A histidine set in a loop, with an arginine close by, marks this binding site on subunit IIB of a PTS mannose/fructose/sorbose transporter from Erysipelotrichaceae. The binder is a helical miniprotein of 88 residues. All structures and outcomes here are computed predictions, and nobody has measured binding.

Target sequence: MIKLCRLDDRMIHGQIVTKWSRVVPVDRIIVANDQAGSNPIIAKSLLMAAPGNIKVAVKTVKDAVELLHNPKASAHDILLIVANPQDLLTVVEQVEGIHRVNIGNWGLLEASDGKQREMVSQFVALSEDEKAILAKVNEKVEDFVLQVTPDVSAIKVSSILRK

Starting binder: SYEEDLREVAKNAFGLAGLENNEEIKKKVAKAVEDLLKTGDQEKYEKIAFELMKELKKQGNPNAIDFYQLMLVMEALAVKIIEERKKQ

In silico complex, binder last:
């Protein structure tokens, strides 16, 4: 079961993934990211960052979706991580059973892509096209919030998109 | 060991970003890791890592974000080392 799908452009970092895996008990983490899934150096390094009792898989988005379509995936409690808004929409559209989504970090690393982004929280900045993408995600997932760590108050993405 | 893993990730980070012979950046990273291991101050480490990423991007380094990601992996390994040392 996919217990949580998280958008975080820092993927597996610091104590953030550890904190989330403690409040959302999982035995697997899947990172769905084309750059990390295609670069063995990055993929191996992300595996080293995993919390000790949780197995991590680092896959391209396509391969992560294929893995999650396998009936054997239902035997595991999964934290699914994506690193950008379009990949979030792709997994929400193509993978059944994603009922809870949060955004941790987005938009502060990508300043060089030429997009103009507006800060919508301390850790999230969105362009207009990214707001449209997140609106489509919100149509499919009712439990969709900004929440960097479990101990801060969640903010509904729907409330951000009305602004 | 987590120490050996940390050294491997550091070597790979410098290799990925073409920084193998940049002794100034290698010293700055080594000091940031040493300070993290001594103090546990993750916020200071993450600030240094982010500032290095921005500097590399300004210099036109195409691997600046990937270098930053590997520095965050080094942080996670350093935290594991700290936790192991406290158990002893």
């Amino acid at each position: 079961m996919i217990k949580l799908c998280r958008l975080d452009d820092r993927m597996i970092h610091g104590q953030i993934v550890t904190k989330w895996s403690r409040v959302v008990p999982v035995d697997r983490i899947i990172v769905a990211n084309d750059q990390a899934g295609s670069n063995p150096i990055i993929a191996k390094s992300l595996l080293m960052a995993a919390p000790g009792n949780i197995k991590v898989a680092v896959k391209t988005v396509k391969d992560a979706v294929e893995l999650l379509h396998n009936p054997k995936a239902s035997a595991h409690d999964i934290l699914l991580i994506v690193a950008n808004p379009q990949d979030l929409l792709t997994v929400v559209e193509q993978v059944e059973g994603i009922h809870r989504v949060n955004i941790g970090n987005w938009g502060l690393l990508e300043a060089s892509d030429g997009k103009q982004r507006e800060m919508v929280s301390q850790f999230v900045a969105l362009s207009e096209d990214e707001k449209a993408i997140l609106a489509k995600v919100n149509e499919k997932v009712e439990d969709f919030v900004l929440q960097v760590t479990p101990d801060v108050s969640a903010i509904k993405v729907s409330s951000i998109l009305r602004k | 060991s987590y120490e050996e893993d940390l050294r491997e990730v550091a070597k790979n980070a410098f290799g990925l970003a073409g920084l193998e012979n940049n002794e100034e950046i290698k010293k700055k990273v080594a000091k940031a890791v040493e300070d993290l291991l001594k103090t546990g101050d993750q916020e200071k480490y993450e600030k240094i890592a982010f500032e290095l990423m921005k500097e590399l991007k300004k210099q036109g380094n195409p691997n600046a974000i990937d270098f930053y990601q590997l520095m965050l992996v080094m942080e996670a390994l350093a935290v594991k080392i700290i936790e192991e040392r406290k158990k002893q």

Every replacement is in the binder. Each round is made on, and compared with, the parent sequence, meaning the best design so far.

Q: What happens with p.Val73Leu and p.Leu77Arg, both in helix 4?

A: The pair scores far below the parent sequence and is dropped. Val73 originally rests on target Ser45, Leu46 and Ala49, and Leu77 on target Met48. The variant has no reliable docked position. Extra bulk or a charge on this largely nonpolar patch could be responsible.

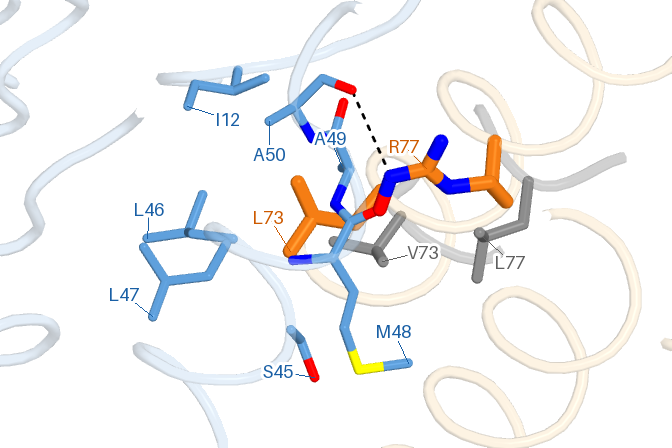
p.Val73Leu and p.Leu77Arg near target Ser45, Leu46, Met48 and Ala49, with old side chains gray, new ones orange and target residues blue. The close-ups each come from a single predicted structure, whose polar contacts are dashed; some don't hold up in repeat predictions, and the text doesn't count them.

Q: How do p.Phe50Met in helix 3 and p.Val73Phe fare?

A: They bring a large predicted loss and are discarded. In the parent sequence Phe50 lies against target Leu109, but the variant cannot be placed with confidence. Both rounds enlarge residue 73, suggesting limited room there, though neither tests it alone.

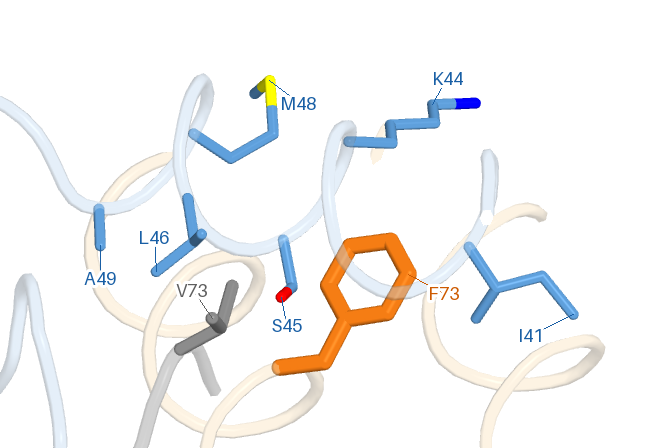
p.Val73Phe beside target Ser45, Leu46 and Ala49.

Q: What about p.Gln42His in helix 3 with p.Asp66Pro in helix 4?

A: Together they are predicted to strengthen binding greatly, and both enter the parent sequence. His42 keeps glutamine's hydrogen bond to target Gln15, and Pro66 still touches target Ile42. Elsewhere, binder Val9 gains target Met48, and binder Asn12 and Leu70 gain Ser45, while Gln69 leaves target Arg10 and Ala76 loosens from Ala49. The binder may sit better overall, but neither replacement can be credited separately.

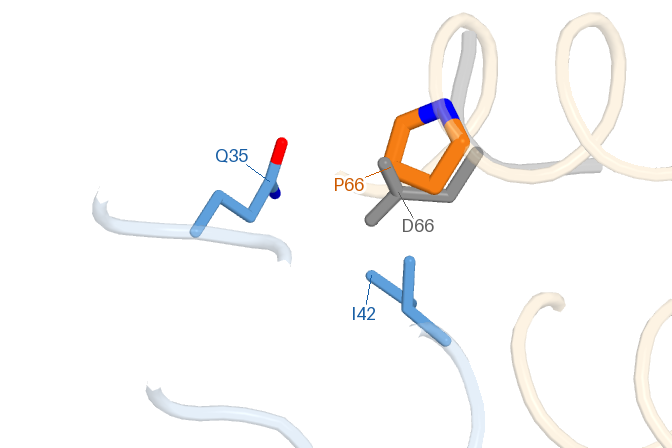
p.Asp66Pro with target Gln35 and Ile42.

Q: What does p.Ala76Asn do in helix 4?

A: It scores level with the parent sequence, so alanine stays. Alanine only grazes target His13, Gly14 and Ala49. Asparagine presses against them and hydrogen-bonds to the Gly14 and Ala49 backbones. The cost of removing water from its amide may cancel those bonds.

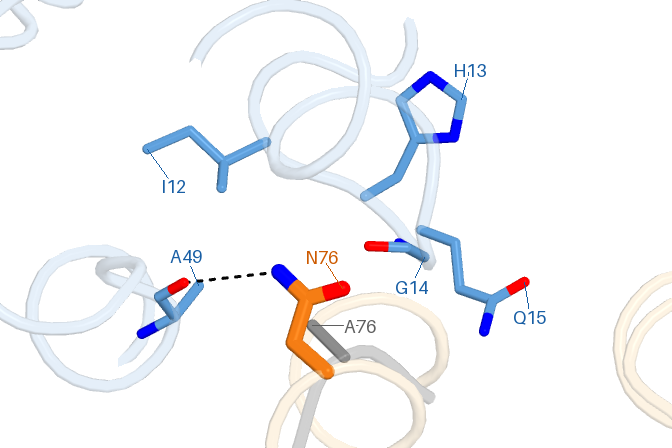
p.Ala76Asn among target His13, Gly14 and Ala49.

Q: And p.Leu16Ile, in helix 1?

A: The prediction hardly moves, and leucine is retained. Leucine touches target Ile42, while isoleucine also reaches Ile41. Either hydrophobic shape seems adequate.

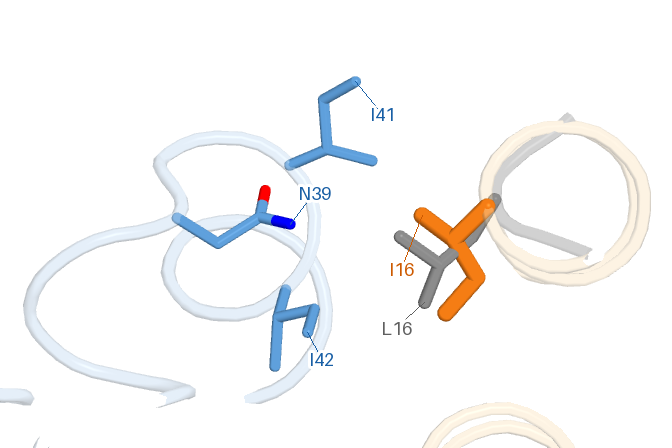
p.Leu16Ile next to target Ile41 and Ile42.

Q: What follows from p.Lys57Leu in helix 3 and p.Tyr68Arg in helix 4?

A: This variant comes out far behind in the prediction and is set aside. Lys57 hydrogen-bonds to target Ser112 and the Leu109 backbone, whereas leucine merely touches Ser112. Tyr68 hydrogen-bonds to target Arg10 and lies against it and Leu109. Arginine loses Leu109 and puts positive charge beside Arg10. Lost bonds and repulsion could both contribute.

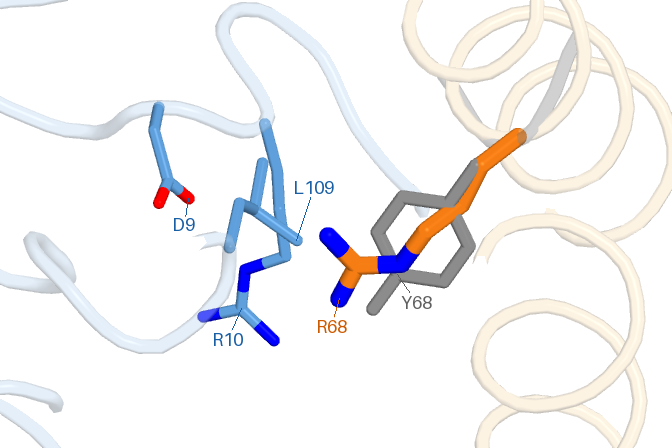
p.Tyr68Arg with target Arg10 and Leu109.

Q: How does p.His42Glu do alongside p.Val73Ile?

A: The combination is predicted to weaken binding sharply and is not kept. Glutamate loses histidine's hydrogen bond to target Gln15, and isoleucine adds target Ser45 to valine's Leu46 and Ala49. Binder Val79 reaches Gln15, but Val9, Pro66 and Leu70 lose their hold on the target. A larger residue 73 may push the helices apart, though the lost bond could also matter.

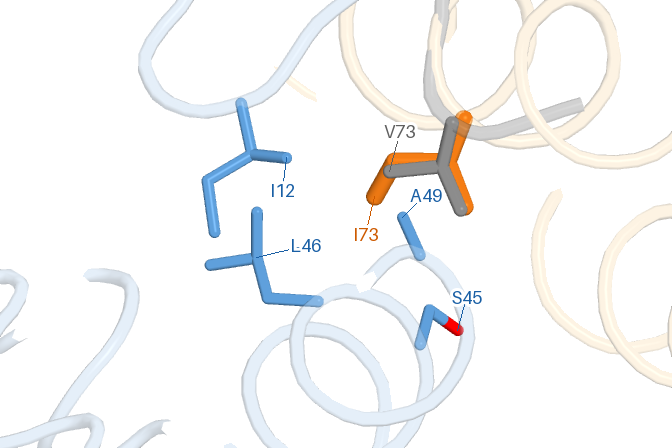
p.Val73Ile facing target Ser45, Leu46 and Ala49.

Q: What comes of p.Glu46Asp in helix 3 with p.Leu77Met?

A: The predicted result is a tie, and neither is adopted. Glu46 just brushes target Arg10, and the shorter aspartate has no stable partner. Methionine meets target Met48 more fully than leucine does, without evident benefit.

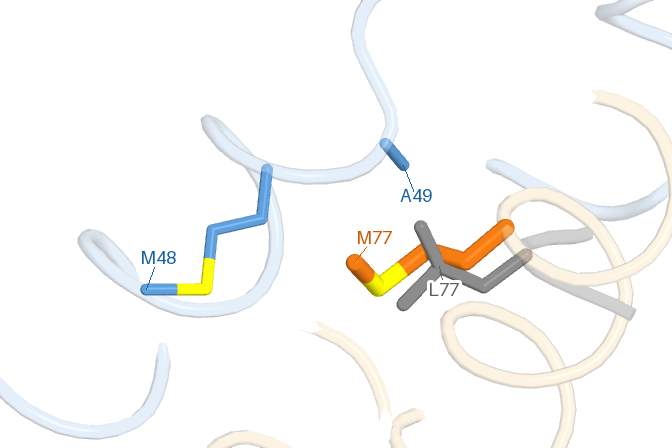
p.Leu77Met near target Met48 and Ala49.

Q: What if p.Tyr68Arg is paired with p.Leu72Phe in helix 4?

A: A large predicted loss results, and the parent sequence stands. Arg68 keeps target Leu109 but gives up tyrosine's hold on Arg10. Phe72, like leucine, lies on target Arg10 and His13. Binder Val79 gains Gln15, while Met53, Lys57 and Ile65 all come away from Leu109. Arg68 is again a suspect, although the larger Phe72 might also displace the binder.

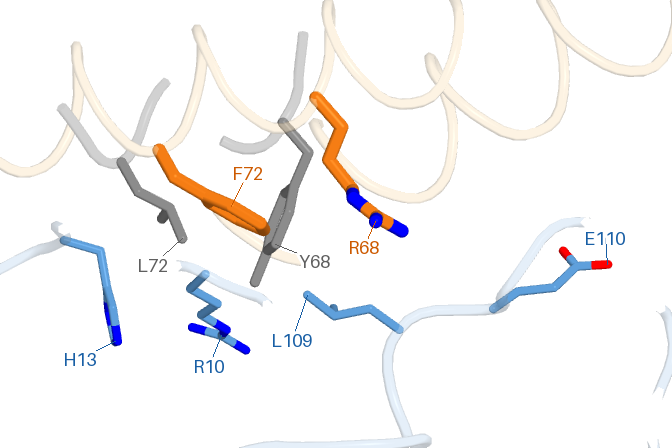
p.Leu72Phe and p.Tyr68Arg with target Arg10, His13 and Leu109.

Q: What is the effect of p.Asp5Asn in helix 1?

A: It comes out ahead in the prediction and joins the parent sequence. Aspartate scarcely reaches target Met48, whereas asparagine rests on it and hydrogen-bonds to its backbone. An amide can donate to a backbone carbonyl, which a charged carboxylate cannot, and this probably helps. Binder Leu77 gains target Ala49 as Val73 loses it, and Lys80 trades its bond to the target Ala50 backbone for contact with Pro51.

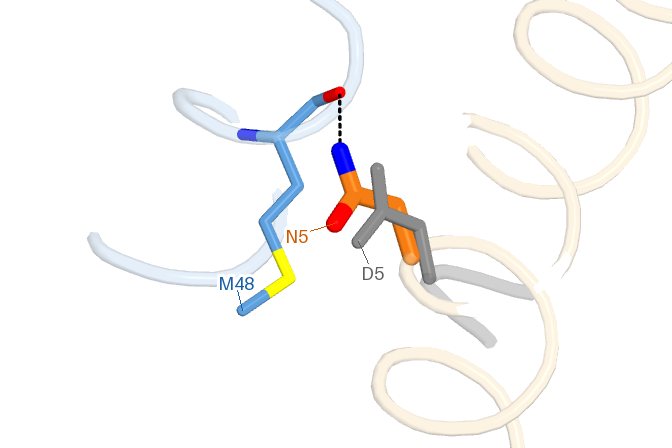
p.Asp5Asn beside target Met48.

Q: Where does p.Pro66Asn leave the design?

A: It scores about the same, so proline remains. Asparagine keeps the contact with target Ile42 and adds a hydrogen bond to Gln35. Proline's rigid ring therefore seems dispensable.

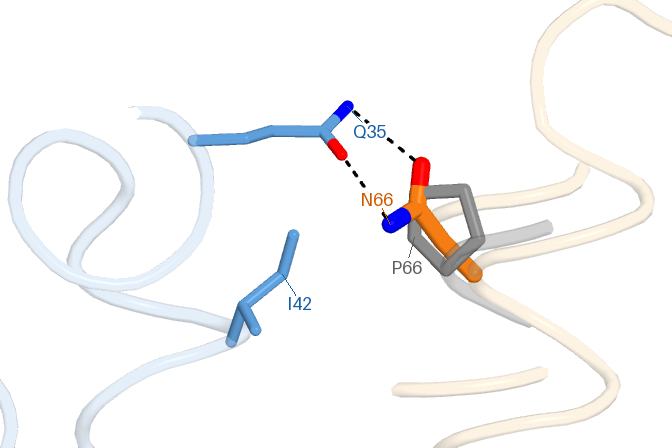
p.Pro66Asn with target Gln35 and Ile42.

Q: What does p.Phe50Met do alone?

A: There is no clear predicted change, and phenylalanine stays. Both side chains cover target Leu109. This points toward p.Val73Phe as the trouble in round 2, although the parent sequence has since changed.

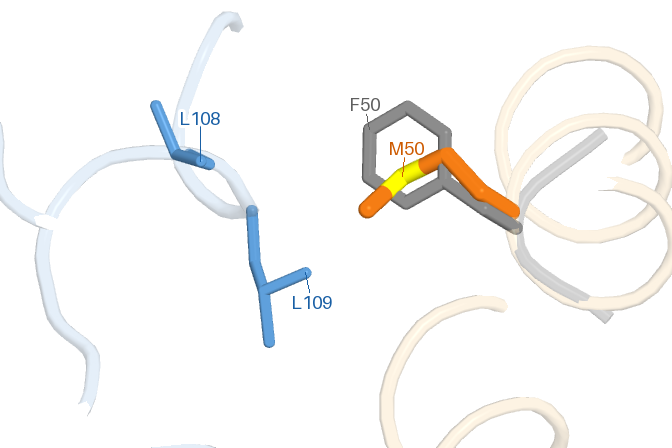
p.Phe50Met near target Leu108 and Leu109.

Q: How about p.Glu8Ala in helix 1 with p.Glu75Asn in helix 4?

A: They draw even in the prediction and are not carried forward. Ala8 loses the salt bridge to target Lys44 but still touches Met48, and Asn75 contacts target Gly14 as glutamate does. The bridge seems to add little, perhaps because water competes for its charges.

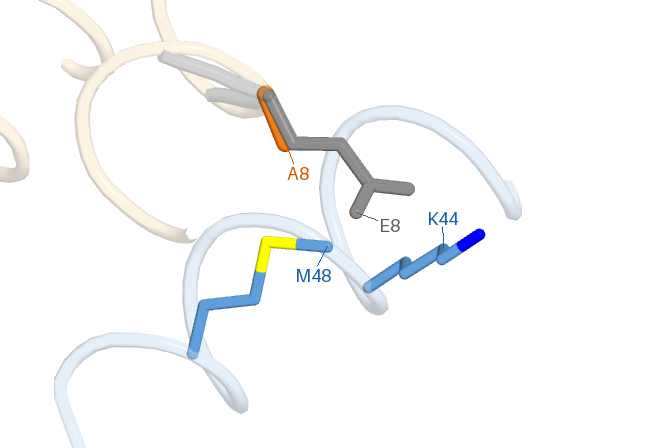
p.Glu8Ala with target Lys44 and Met48.

Q: What do p.Leu72Pro and p.Lys80Ala, both in helix 4, produce?

A: They score far below the parent sequence and are left behind. Leu72 normally lies on target Arg10 and His13, and Lys80 on Pro51, but the variant has no dependable binding geometry. A mid-helix proline plausibly distorts the backbone, though the alanine's share is unknown.

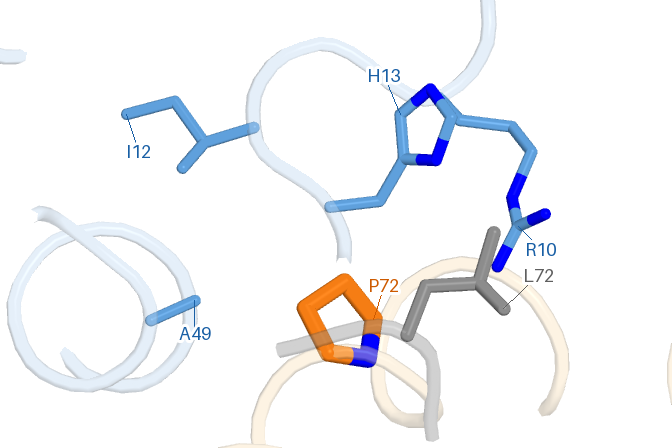
p.Leu72Pro near target Arg10 and His13.

Q: What happens with p.Val73Ala?

A: It is a predicted gain and becomes part of the parent sequence. Valine leans on target Leu46, while Ala73 instead makes a backbone-to-backbone hydrogen bond with target Ile12. A smaller side chain probably lets helix 4 approach the loop, consistent with the losses whenever this position is enlarged.

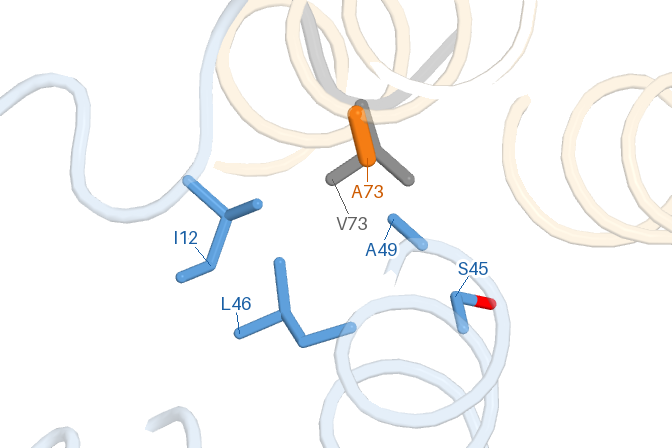
p.Val73Ala with target Ile12, Ser45, Leu46 and Ala49.

Q: And p.Leu70Ala, also in helix 4?

A: It is predicted to weaken binding greatly, so leucine stays. Leu70 rests against target Ser45, whereas alanine makes no lasting contact, and binder Asn12 loses its hydrogen bond to Ser45. New contacts from Tyr68 to target Arg10 and Leu77 to Met48 do not compensate. Leucine's bulk appears to support this part of the interface.

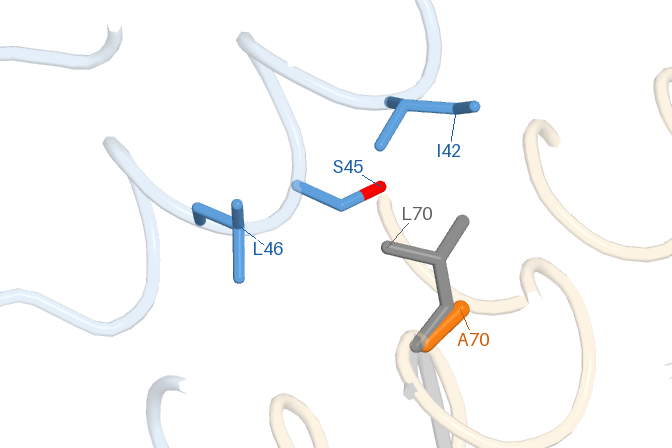
p.Leu70Ala beside target Ile42, Ser45 and Leu46.

The best design comes from round 15 and carries p.Asp5Asn, p.Gln42His, p.Asp66Pro and p.Val73Ala. It scores far above the start, with a confidently predicted interface.

Final binder: SYEENLREVAKNAFGLAGLENNEEIKKKVAKAVEDLLKTGDHEKYEKIAFELMKELKKQGNPNAIPFYQLMLAMEALAVKIIEERKKQ

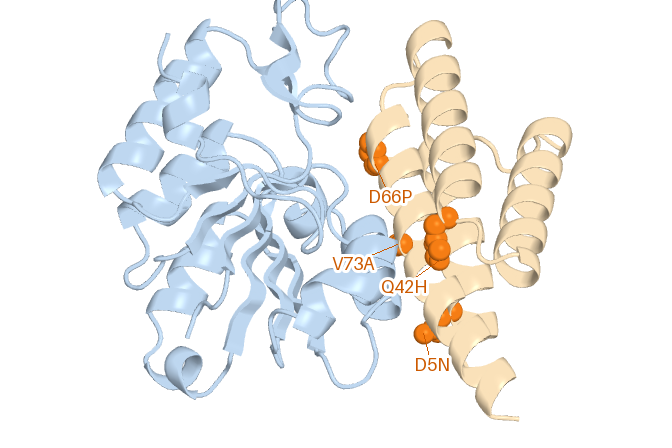
The final complex, with the target pale blue, the binder pale orange and side chains that differ from the start as orange spheres.

The predictions favor a close fit of helix 4 against the target's Asp9 to His13 loop and Ile41 to Ala49 helix. On the binder, single replacements support a small alanine at 73, leucine's bulk at 70 against target Ser45, and a neutral amide at 5 for the Met48 backbone. Paired replacements more tentatively support Tyr68 and Leu72 against target Arg10, Lys57 bonding to the Leu109 backbone and Ser112, and His42 together with Pro66.

Binder positions 16 and 50 accept similar hydrophobic residues, 66 and 76 tolerate asparagine, and extra contacts alone do not ensure a predicted gain. The features to avoid are a shortened side chain at 70 and, judging from paired changes, added bulk at 73, positive charge at 68 and proline at 72.